Student: The target is an MBL fold metallo-hydrolase from Actinomycetes.

Target sequence: MKLTKLGHACWRLEKDGRTLVIDPGSFSGEGLLDGADAVLITHEHFDHVDANLLKNAGPGLEVFTCRAVADQLGRILAKVQVVQHGDAFTTAGFDVRAVGEWHARNLPDVPPVQNVGFLVDDEVFYPGDALTPPGVEVPTLLVPTGGPWLKASDTILYLREVRPARAYSTHDGLYNEIGLKLVDNWLGGEAEAQKADFRRIPVGESVEIS

Starting minibinder: GVPEENIIRFTDEDAAFDRAEAVSLANPNWTHDSVEEDGGKYEVKIFKDPDGKPVLKLRYPVPQ

Tutor: Every structure and binding effect we discuss is a computational prediction, not a measurement.

Student: I only have budget for variants that improve binding. Does E13->V with H32->R and S34->K qualify?

Tutor: It doesn't; predicted binding drops sharply. In the starting binder, helix residue E13 forms a salt bridge with target R75, while strand residues H32 and S34 hydrogen-bond to target K55 and N56, respectively. The variant has no reliable placement. Losing an acid and adding positive charges near K55 could both hurt.

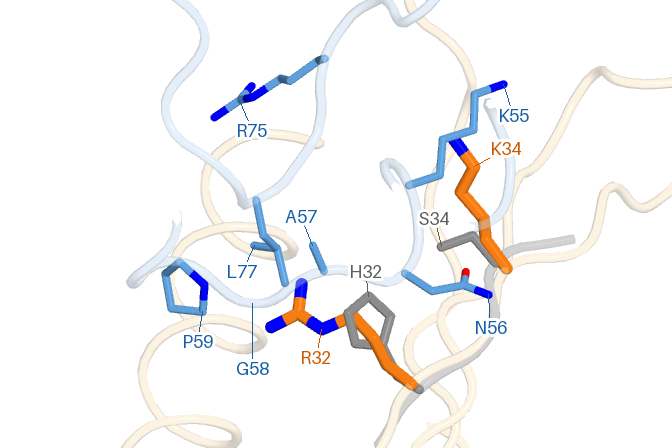
H32->R and S34->K overlaid on the earlier pose near target K55 and N56, with old side chains gray, new ones orange and target residues blue. Each close-up shows one of several predicted models, with close polar atoms joined by dashes; a bond that most other predictions lack is treated as absent in the text.

Student: Would you keep the F17->Q variant or drop it?

Tutor: Drop it; modelled binding suffers badly. F17, in the binder's helix, rests against target R75, I76 and L77. With glutamine, the docking becomes uncertain, probably because a polar amide cannot replace that broad nonpolar surface.

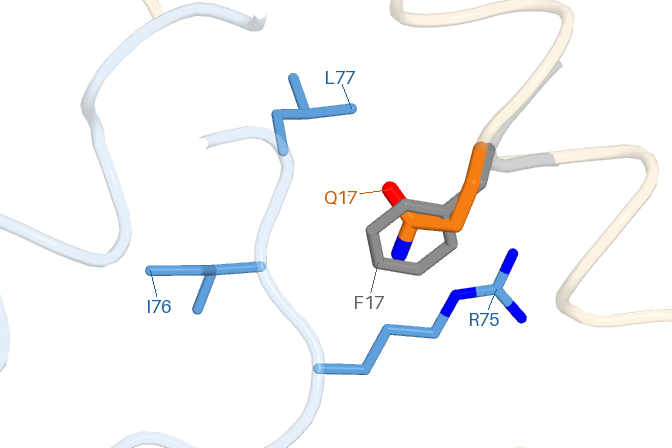
F17->Q overlaid on the earlier pose beside target R75, I76 and L77.

Student: How does K45->W compare with the working design in affinity?

Tutor: It falls short in the prediction. K45, on the binder's third strand, touches target L77, presumably through its hydrocarbon stem. Tryptophan yields no dependable complex; its double ring may be too bulky here.

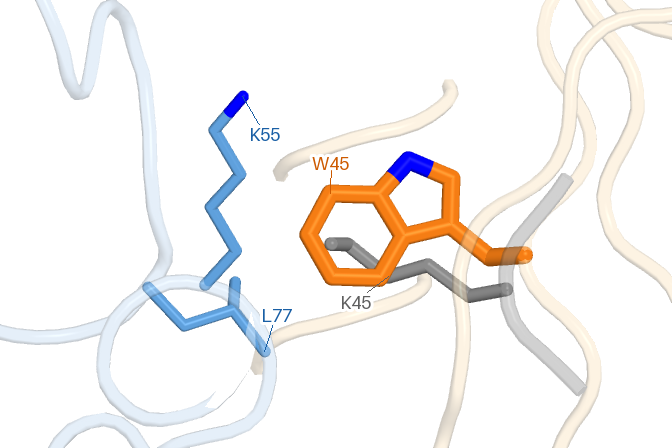
K45->W with target K55 and L77.

Student: Combining E21->I, H32->Y and S34->P would impair recognition of the target. True?

Tutor: True, predicted recognition is severely impaired. Binder E21 lies against target P59, and H32 and S34 hold target K55 and N56. No convincing arrangement emerges afterward. Proline lacks a backbone NH and can distort a strand, but this round cannot single it out.

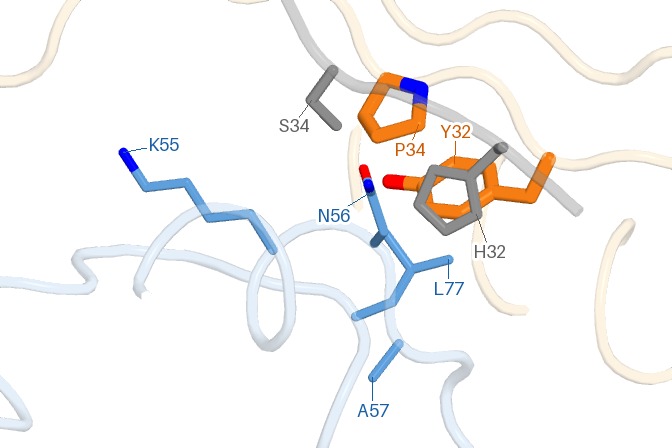
H32->Y and S34->P near target K55 and N56.

Student: Does F17->E reduce the binder's affinity?

Tutor: Yes, computed affinity falls steeply, and the binder's placement is unclear. Glutamate could in principle pair with target R75, but as with glutamine, losing the ring's packing against R75, I76 and L77 seems to matter more.

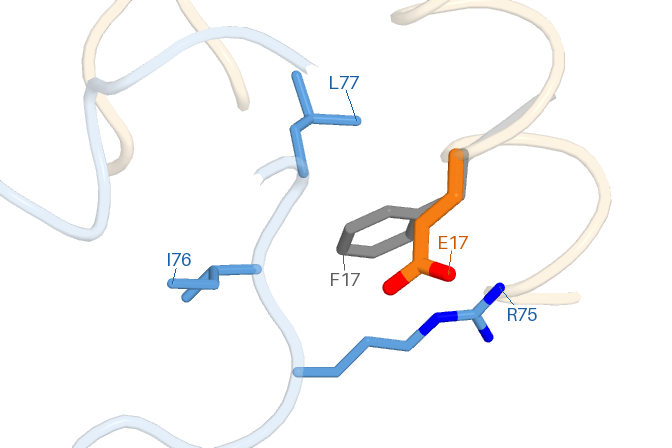
F17->E overlaid on the earlier pose beside target R75, I76 and L77.

Student: Does D33->A earn a place in my budget?

Tutor: It doesn't; predicted binding goes far down. D33, on the binder's second strand, hydrogen-bonds to target N56. Alanine's side chain cannot, and no trustworthy complex results. A polar group may be useful here.

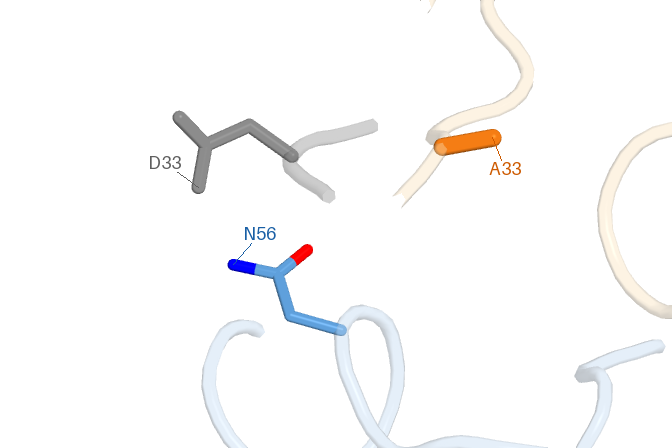
D33->A overlaid on the earlier pose beside target N56.

Student: Should I keep or drop A16->F?

Tutor: Keep it; predicted binding improves, and this becomes the working design. Neither residue at this helix position makes steady contact with the target. Elsewhere, binder S34 gains packing against target K55 and another hydrogen bond to N56. Binder E13 stops packing against target R75, F17 leaves target L77, and D33 loses its bond to target N56. The contacts don't clearly explain the gain, which may be indirect.

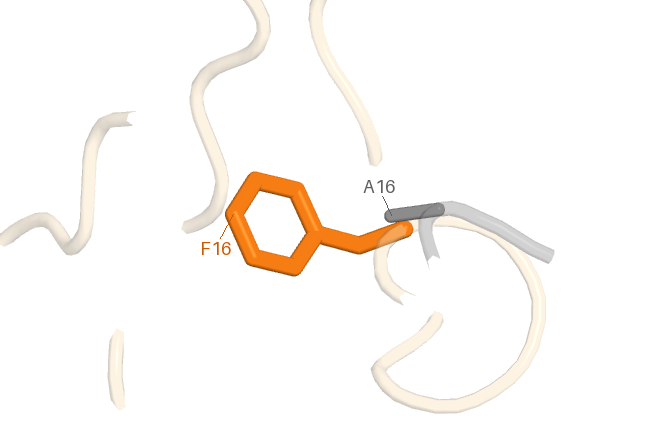
A16->F, with no target residue close enough to draw.

Student: How does H32->I with D33->N and P61->R compare with the working design?

Tutor: It outperforms it in predicted affinity, so all three carry forward. Binder I32 still leans on target N56 but lacks histidine's hydrogen bond to the target K55 backbone. Position 33 only grazes N56 before and after, and position 61, on the fourth strand, has no lasting target contact. These contacts don't account for the improvement, and no single substitution can take credit.

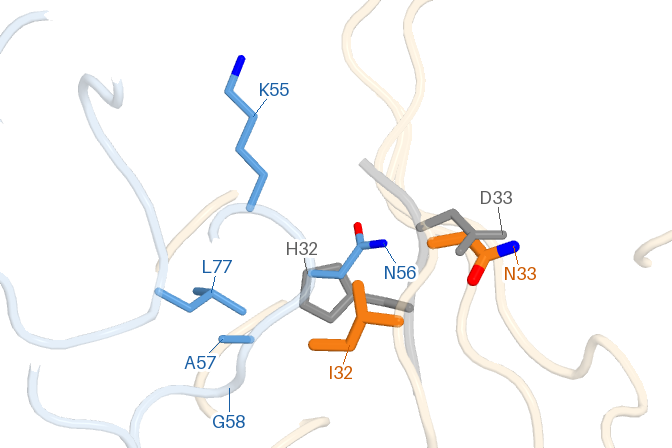
H32->I and D33->N near target K55 and N56.

Student: S24->V would impair recognition. True?

Tutor: True, modelled recognition is greatly impaired. This helix position touches target P59 with either side chain, and binder E13 even regains packing against target R75. The contacts leave the loss unexplained, though branched valine may fit less comfortably than small serine.

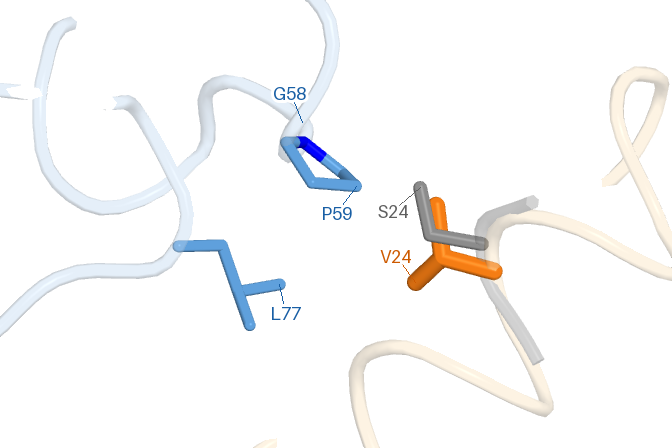
S24->V near target G58, P59 and L77.

Student: Does F17->L reduce affinity?

Tutor: Yes, predicted affinity decreases greatly. Phenylalanine covers target R75 and I76, while leucine reaches only R75. Binder D18 gains a salt bridge to R75, but E13 loses its own, and binder K45 parts from target L77. Alongside glutamine and glutamate, this suggests the site needs the ring's size and flat shape, beyond mere hydrophobicity.

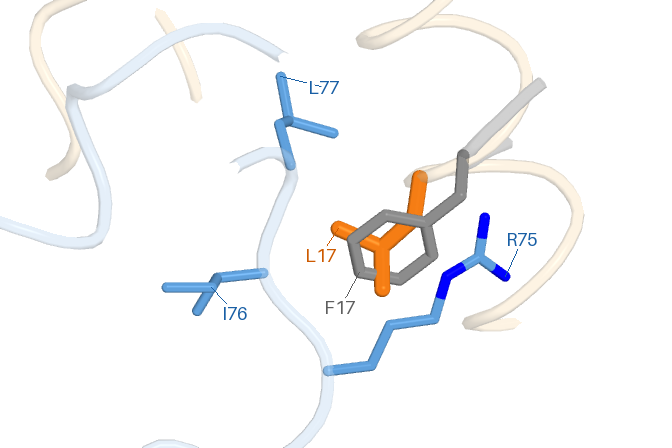
F17->L beside target R75, I76 and L77.

Student: Does E21->L qualify for the budget?

Tutor: It doesn't; computed binding is much weaker. Leucine touches target P59 just as glutamate does, but other contacts rearrange. Binder A20 and K45 lose target L77, L58 picks it up, and binder E36 forms a salt bridge with target K55. The binder may be settling into a less favorable position.

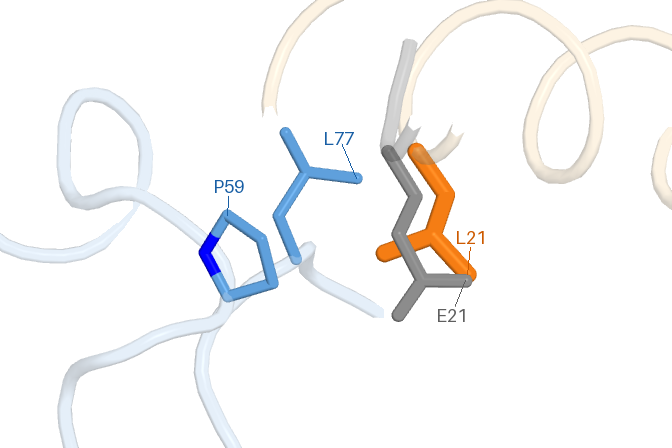
E21->L near target P59 and L77.

Student: Would you keep D14->Q with F17->E and S34->Y?

Tutor: Drop it; predicted binding suffers heavily, with no credible docking. Binder D14 loses the charge behind its salt bridge to target R75, and tyrosine replaces a serine that hydrogen-bonds to target N56 and the K55 backbone. F17->E is already damaging alone in the starting design, so the others' effects remain unknown.

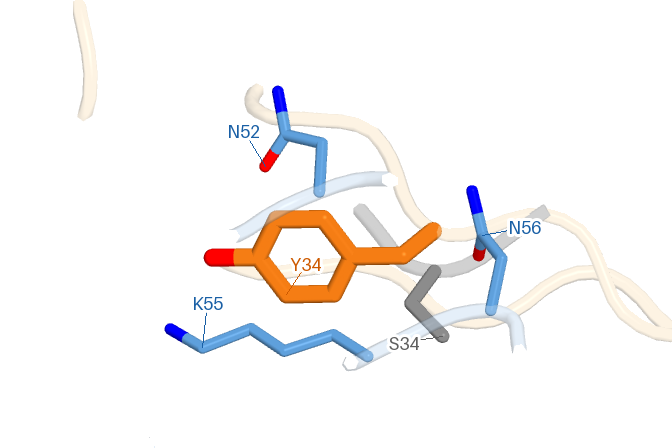
S34->Y near target N52, K55 and N56.

Student: Where does A20->I with E21->N and S34->K stand against the working design?

Tutor: It falls far short in expected affinity. Binder A20 normally meets target L77, E21 meets target P59, and S34 holds target K55 and N56. The variant's placement is unresolved. Isoleucine might crowd L77, and lysine might repel K55, but neither is tested alone.

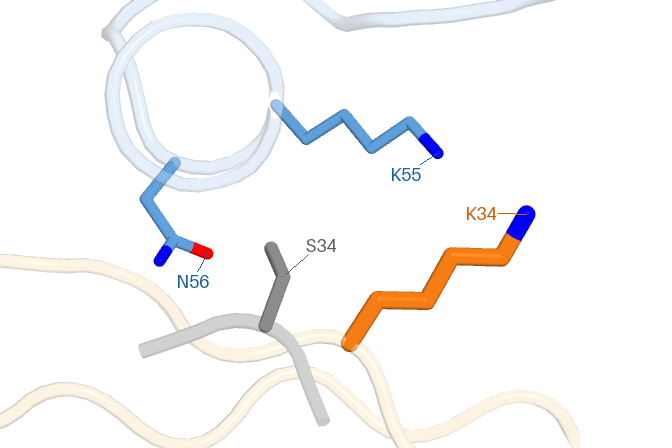
S34->K near target K55 and N56.

Student: F17->L with E21->R and I32->V would impair recognition. True?

Tutor: True, predicted recognition is strongly impaired. These positions contact target R75 and I76, P59, and N56, respectively, and the variant has no well-defined binding mode. F17->L could explain that by itself, so we learn little about the other two.

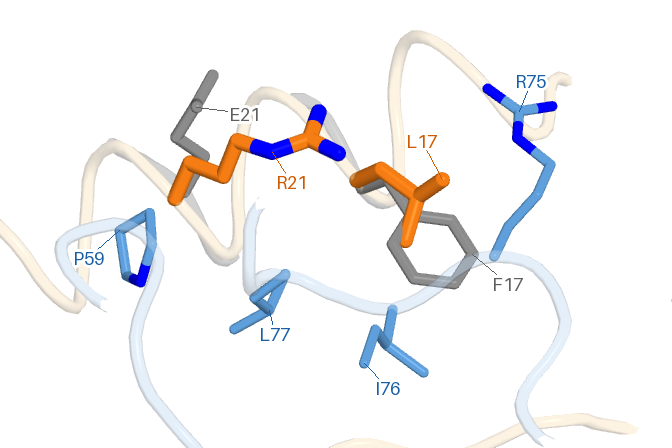
F17->L and E21->R near target P59, R75, I76 and L77.

Student: Does K45->F reduce affinity?

Tutor: No, predicted affinity increases, and we keep it. Phenylalanine takes over lysine's contact with target L77. Meanwhile, binder I32 leaves target N56, and S34 loses hydrogen bonds to target K55 and N56, though its backbone bond to N56 survives. A single nonpolar ring may suit L77 better than charged lysine or larger tryptophan, although tryptophan is tested only in the starting design.

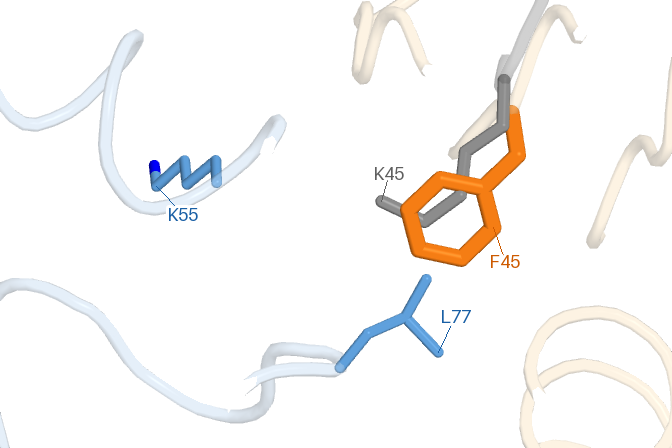
K45->F with target K55 and L77.

Student: Which design comes out best overall?

Tutor: The one carrying A16->F, H32->I, D33->N, K45->F and P61->R. Its predicted binding is far better than the starting design's, and its interface is modelled with confidence.

Final sequence: GVPEENIIRFTDEDAFFDRAEAVSLANPNWTINSVEEDGGKYEVFIFKDPDGKPVLKLRYRVPQ

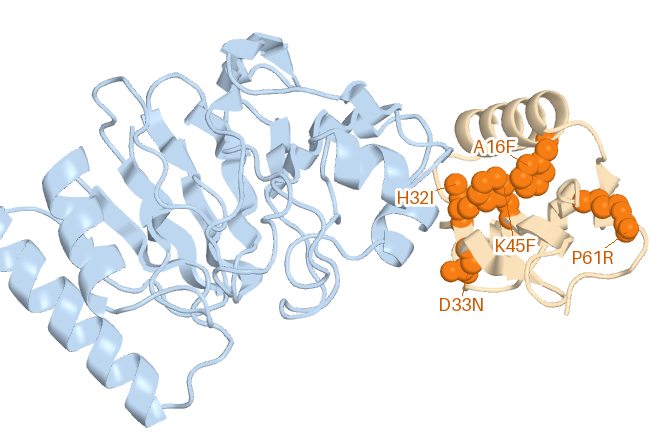
The final complex, with the target pale blue, the binder pale orange and side chains that differ from the start as orange spheres.

Student: What does this target want from a binder?

Tutor: The predictions favor a helix lying along the target's loops at P59 and R75 to L77. Binder acids E13 and D14 pair with R75, while F17 covers R75 and I76, the best-supported side-chain preference. Small A20 meets target L77, and E21, S24 and L25 gather around target P59.

On the binder's strands, they favor phenylalanine at 45 against target L77, and retaining S34, which packs against target K55 and makes a backbone hydrogen bond to N56. F16 helps without steady target contact, and I32, N33 and R61 are supported only as a set.

They disfavor glutamine, glutamate or leucine at 17, leucine at 21, valine at 24, alanine at 33 and tryptophan at 45. Replacing S34 also looks risky, though that evidence comes only from combined substitutions.